Client: The target is a VCBS repeat-containing protein from a Gemmatimonadota bacterium: MAAGRVSVRWLANLALWSCFPLALSACAPDAASPPPPAELSAAVLRAATYTSQWVDEGEVRLENGLFEDADRRIMVFFLPEYAAGDLDGDGAPDAAVLLATTTGGSGTFHDLAAVLNRDGEPENAATFFLGDRVTVERIRIIGGEIQLDLVMHGPADPMCCPSVQATRRFRLVAGDLVESDAPAPEAESEP

The starting minibinder is: DDEDLSDFKDDFELLRRVIKLFNEGRKERLVEVMRANKGKIPEVLQEFVKFFGDEGEKIYEKV

Consultant: Every structure and outcome here is a computed prediction, with nothing measured in a lab.

Client: The first trial makes the binder swaps R16K, K50R and D54E. What do they do to binding?

Consultant: Predicted binding becomes stronger, making this the current lead. In helix 1, K16 keeps arginine's salt bridge to the target's E68 and its contact with M75, and also packs against E68. In helix 3, where K50 had no stable partner, R50 reaches the target's T135. Binder residues F12, F22 and F52 add contacts with the target's I74, P80 and L79, respectively. That packing may outweigh the loss of binder K20's salt bridge and the like charges R50 and E54 bring near the target's R133 and E81.

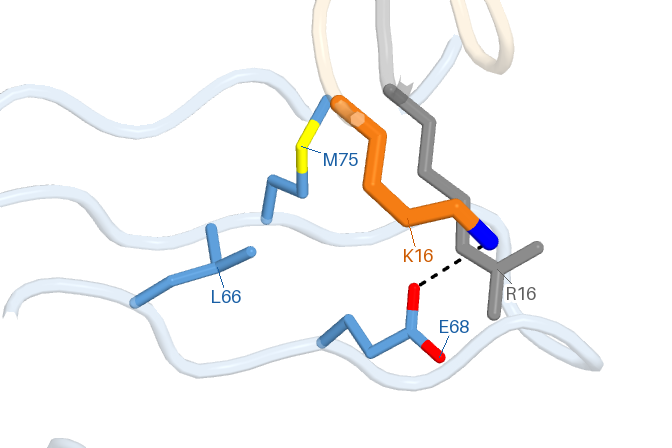
R16K is shown with target residues L66, E68 and M75, with the old side chain gray, the new one orange and the target blue. Only one of the repeated predictions is pictured each time, with dashes for its possible hydrogen bonds; the description keeps to bonds found in a majority of the models.

Client: Do L14I, I19T and K20R weaken the interaction?

Consultant: Yes, the predicted interaction is far weaker, and the binder cannot be placed reliably. In the current lead, I19 rests on the target's F77 and K20 on its L66, while L14 has no stable target contact. Polar threonine may suit that aromatic neighbor poorly, but there is no dependable structure to explain the loss.

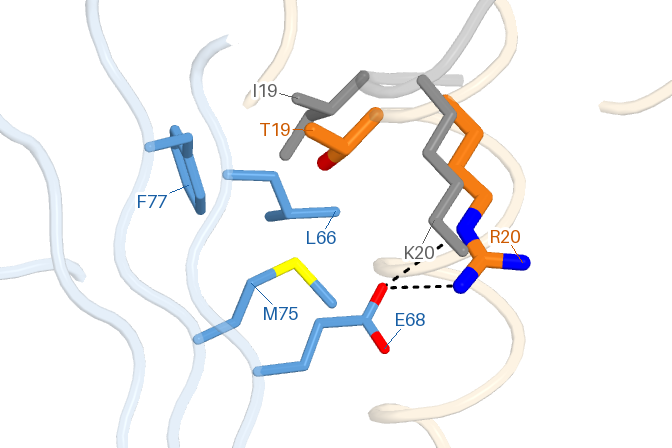
I19T and K20R are shown with target residues L66, E68, M75 and F77.

Client: With I19Y and F52V, is binding less or more avid than the current lead's?

Consultant: Less avid, by prediction. Y19 still meets the target's F77 and adds hydrogen bonds to the backbone of its G65 and F78. But F52 covered the target's F77, L79 and P80, whereas the small valine only grazes P80. The lost hydrophobic packing probably outweighs the new bonds.

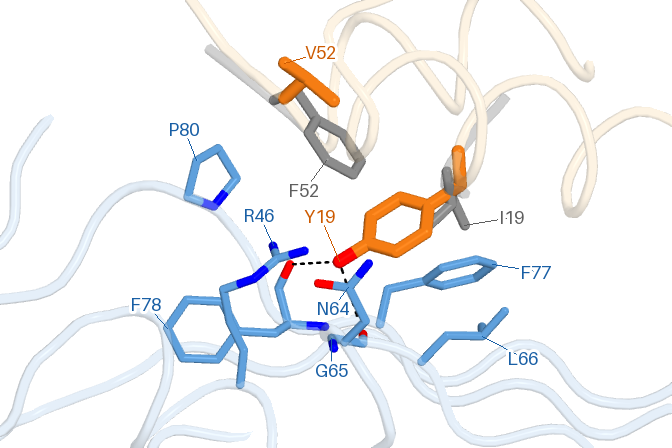
I19Y and F52V are shown with target residues G65, L66, F77, F78 and P80.

Client: What consequence do D10N and F52M have?

Consultant: Predicted binding becomes weaker. In the loop before helix 1, neutral N10 still touches the target's R73 but gives up aspartate's salt bridge. M52 keeps the target's F77 and P80 and loses L79. Either loss could be responsible.

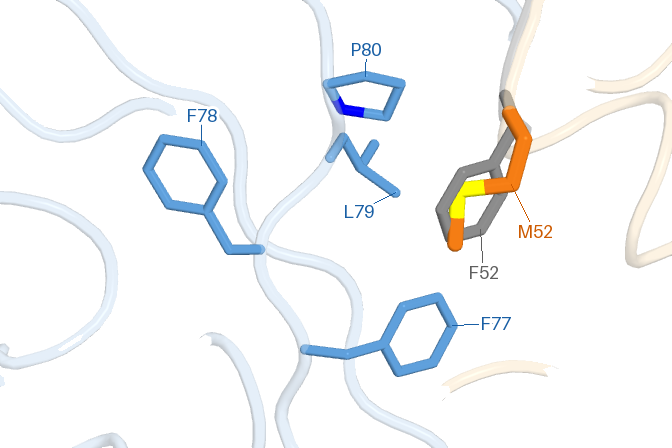
F52M is shown with target residues F77, F78, L79 and P80.

Client: Does pairing E47K with F51I weaken the interaction?

Consultant: Yes, it is predicted to. K47 reaches the target's G105, S106 and T108, where glutamate only brushed T108. I51 keeps the target's T108 but trades H110 and R133 for F77. Beta-branched isoleucine may sit less comfortably in helix 3, though the contacts give no clear cause.

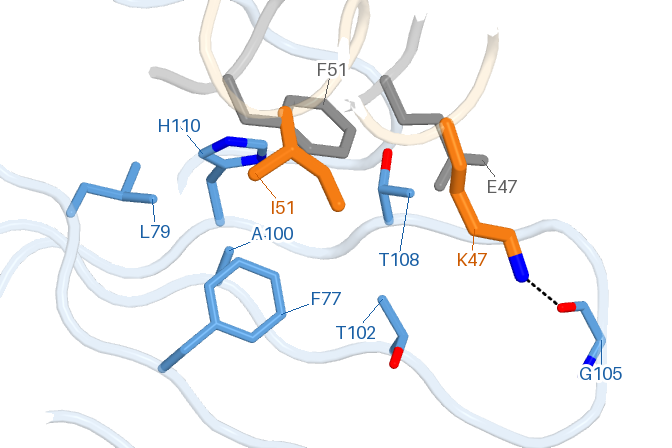
F51I and E47K are shown with target residues F77, G105, T108 and H110.

Client: Does a variant with L15F, N23L and F51L bind less or more avidly?

Consultant: Far less avidly, as modelled. L23 cannot make asparagine's side-chain hydrogen bond to the target's N64 backbone, a plausible cost. F15 stays on the target's M75 with added bulk, and binder F12 loses the target's I74. L51 exchanges the target's H110 and R133 for F77. This trial alone cannot apportion the blame.

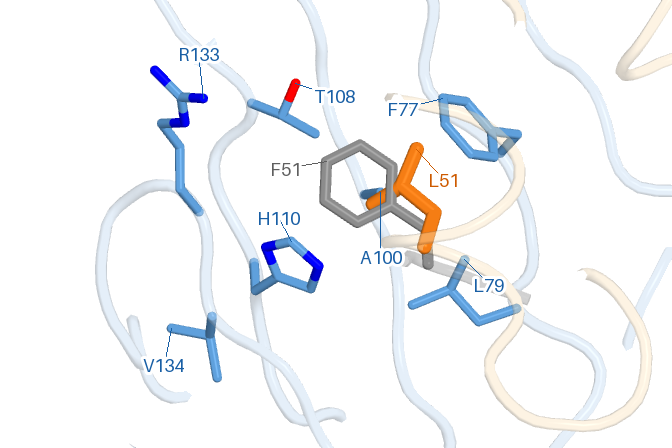
F51L is shown with target residues F77, T108, H110 and R133.

Client: What happens to binding with K16A and E24D?

Consultant: It is predicted to become much weaker, and the binder sits differently. A16 touches the target's M75 and F77 but has no charge to pair with E68. The binder's E24 only skimmed the target's N64, and D24 has no lasting contact, so the missing salt bridge is the likelier cause.

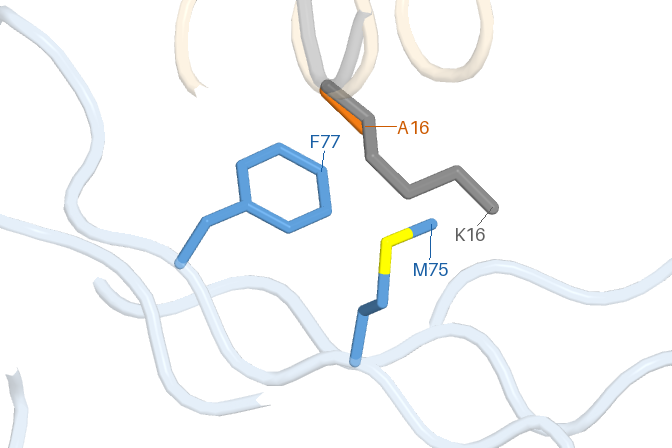
K16A is shown with target residues M75 and F77, with the old binder laid onto the new pose.

Client: Do I41Y and F51L weaken the interaction?

Consultant: No, the predicted interaction tightens, and both swaps join the current lead. Binder position 41, in a loop, has no stable target contact before or after. L51 keeps the target's T108 and leaves H110 and R133 for F77 and L79, natural hydrophobic partners for leucine. The neighboring R50 gains hydrogen bonds to the target's T135 and V134 backbone. Leucine seems the likelier contributor, although Y41 could act indirectly. The earlier loss involving F51L therefore probably reflects its companion swaps.

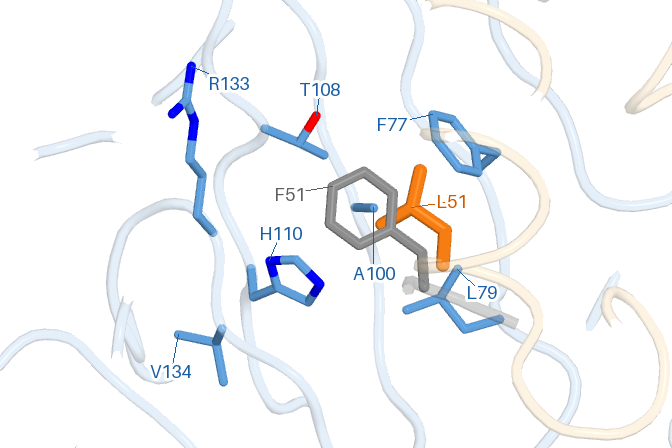
F51L is shown with target residues F77, L79, T108 and V134.

Client: Do N23Y, E24W and E47K make binding less or more avid than this new lead's?

Consultant: Less avid, in the prediction. Y23 spreads over the target's R46, N64, G65 and F78, W24 leans on its N64, and K47 preserves a hydrogen bond to its T108. However, binder R50 loses both hydrogen bonds and F52 loses the target's L79. Extra contact from helix 1 may come at the expense of helix 3.

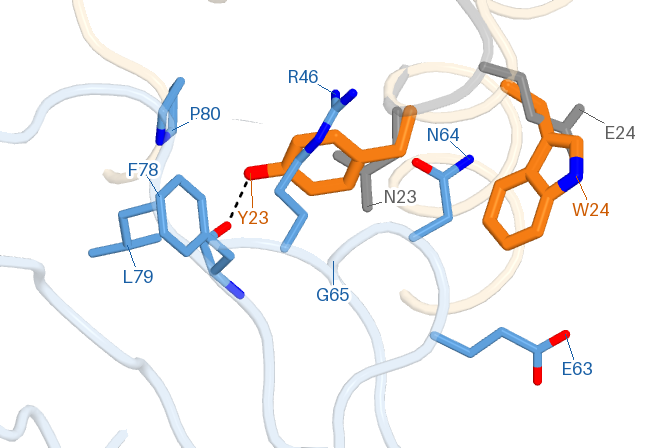
N23Y and E24W are shown with target residues R46, N64, G65 and F78.

Client: What is the effect of F12Y, R50F and F52L?

Consultant: Computed binding becomes far weaker. Y12 gains a hydrogen bond to the target's E68 but loses A70 and I74. F50 lies against the target's R133, T135 and P162, yet cannot make arginine's side-chain hydrogen bonds. L52 loses the target's F77 and scarcely reaches L79 and P80. All three swaps may contribute.

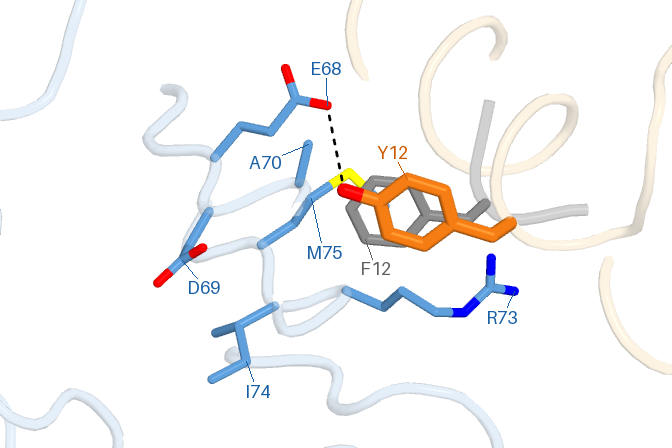
F12Y is shown with target residues E68, A70, R73, I74 and M75.

Client: Is the interaction weakened by F22M, E47D and L51R?

Consultant: Yes, greatly, according to the prediction. M22 loses the target's P80, and the shorter D47 loses the hydrogen bond to its T108. R51 leaves the target's F77 and L79 for backbone bonds with T103 and G105, perhaps because a charge fits that greasy patch poorly. The binder shifts, and its D10 no longer pairs with the target's R73.

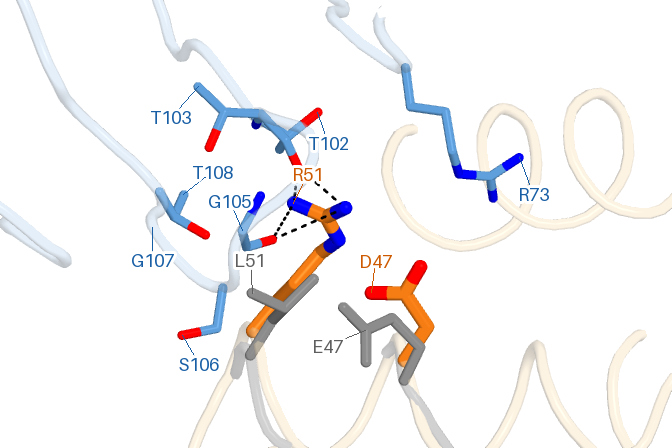
L51R and E47D are shown with target residues T102, T103, G105, S106 and T108, with the old binder laid onto the new pose.

Client: With F12D, F22I and F52W, does the binder hold on less or more avidly?

Consultant: Much less avidly, as computed. D12 forms a salt bridge with the target's R73 but sacrifices the ring's contacts with A70 and I74. I22 loses the target's P80, and W52, despite its size, misses F77. The new charge pair apparently cannot repay so much lost packing.

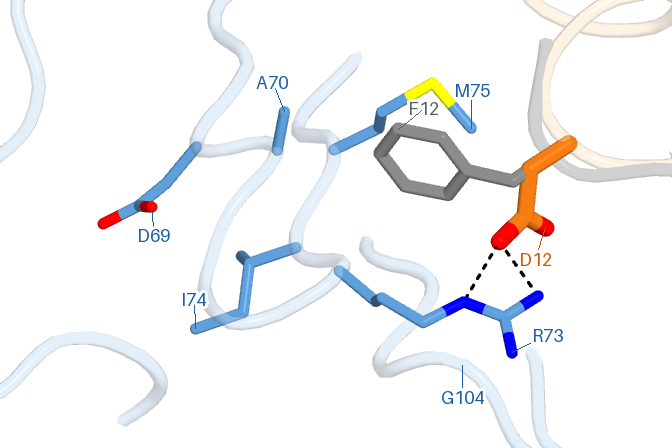
F12D is shown with target residues A70, R73, I74 and M75.

Client: What does F12D do to binding when combined with R50H?

Consultant: Predicted binding becomes far weaker, with no trustworthy placement of the binder. The swaps remove both the ring that covered the target's A70, R73, I74 and M75 and the arginine that bonded to its V134 and T135. Disturbing two anchors at once is a plausible explanation, inferred from the old contacts alone.

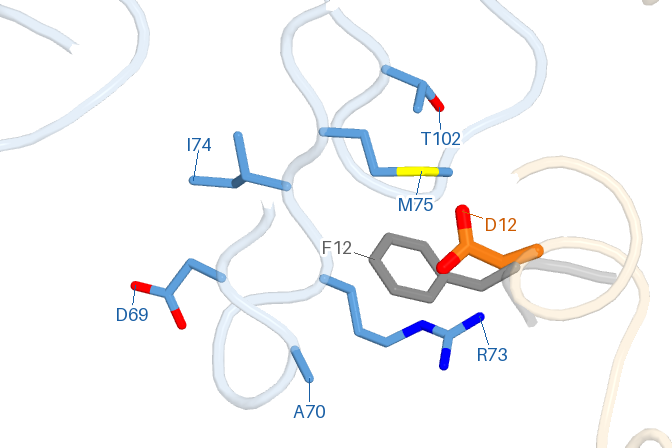
F12D is shown with target residues A70, R73, I74 and M75, with the variant laid onto the earlier design's pose.

Client: Do F12I, I19V and N23L loosen the interaction?

Consultant: Yes, the modelled interaction weakens sharply. I12 abandons phenylalanine's site for the target's G104 and G105. V19 still touches the target's F77, but L23 loses the hydrogen bond to its N64. Binder residues L15, K16 and F22 also shed contacts, suggesting that helix 1 is seated less well along its length.

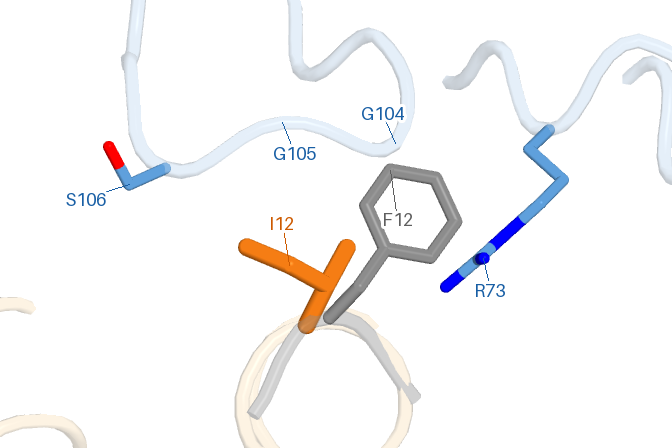
F12I is shown with target residues R73, G104, G105 and S106, with the old binder laid onto the new pose.

Client: Is binding less or more avid with F12W and R50L?

Consultant: It is predicted to be less avid. W12 retains the target's R73, I74 and M75, loses A70, and adds T102, T103 and a hydrogen bond to E68. L50 touches the target's R133 and bonds to T135 through its own backbone, but the V134 bond disappears. That may be the cost, though the larger ring cannot be ruled out.

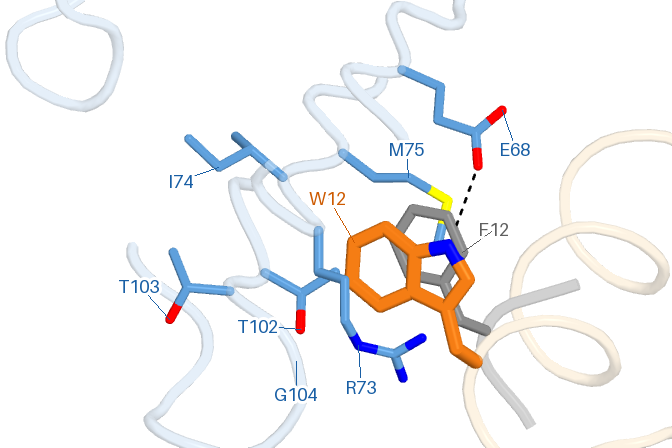
F12W is shown with target residues E68, R73, I74, M75, T102 and T103.

Client: How do R50K and F52I affect binding?

Consultant: It becomes much weaker in the prediction. K50 keeps the charge but loses the target's R133, V134 and T135, merely brushing C160. This suggests that arginine's reach and multiple hydrogen-bond donors matter more than its charge. I52 also loses the target's F77 and L79, so the two effects cannot be separated.

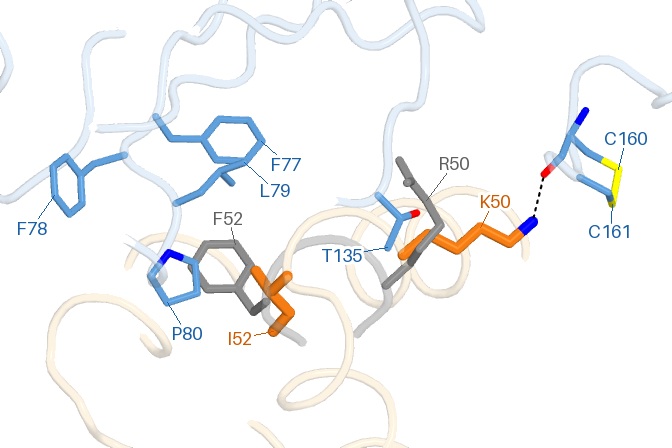
R50K and F52I are shown with target residues F77, L79, P80, T135 and C160.

Client: Do I19M, R50Y and F52L weaken the interaction?

Consultant: Yes, a large loss is predicted. M19 keeps isoleucine's contact with the target's F77. Y50 only grazes the target's R133 and T135, without arginine's hydrogen bonds, and L52 retains just P80. The damage probably comes from those two helix 3 swaps.

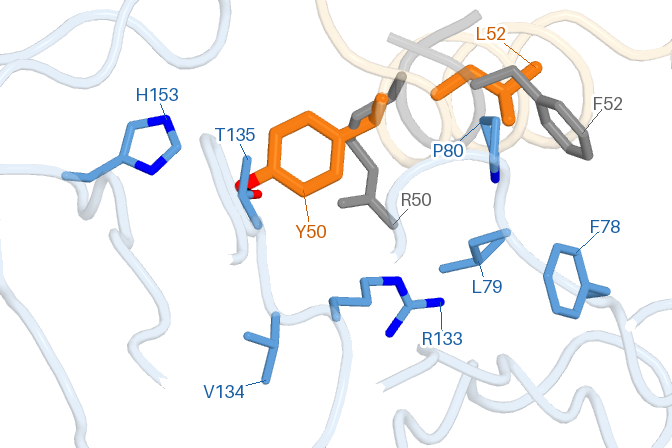
R50Y and F52L are shown with target residues L79, P80, R133, V134 and T135.

Client: Which design is best overall?

Consultant: The current lead, carrying R16K, I41Y, K50R, F51L and D54E, is predicted to bind far better than the start, with a confidently modelled interface. Its sequence is: DDEDLSDFKDDFELLKRVIKLFNEGRKERLVEVMRANKGKYPEVLQEFVRLFGEEGEKIYEKV

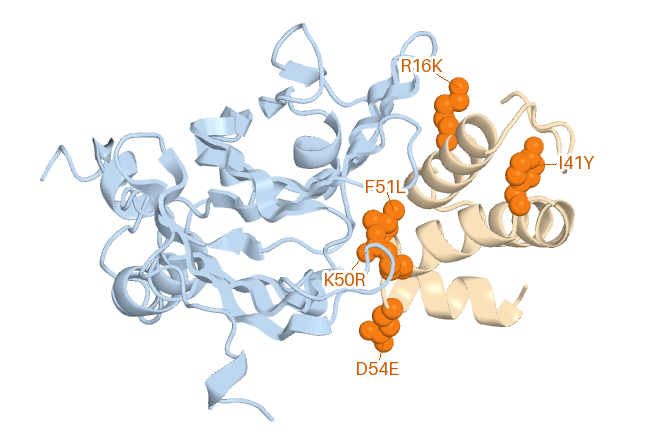
The whole final complex is shown with the target pale blue, the binder pale orange and side chains that differ from the start as orange spheres.

Client: What does this target want from a binder?

Consultant: The predictions favor hydrophobic coverage of the target's M75, F77, L79 and P80. Binder helix 1 supplies F12, L15, I19 and F22, while helix 3 supplies L51 and F52. Of the side chains tried at binder position 52, only phenylalanine spans the target's F77, L79 and P80.

Around that patch, they favor specific polar partners: acidic D10 and D11 for the target's R73, basic K16 and K20 for its E68, N23 for its N64 backbone, E47 for its T108, and R50 for its V134 backbone and T135.

They disfavor replacing the binder's F12, F52 or R50, removing the charge at 16, putting a charge at 51, or making 23 hydrophobic. Because the swaps come in groups, each preference is an inference, but new contacts repeatedly fail to improve predicted binding when these anchors are lost.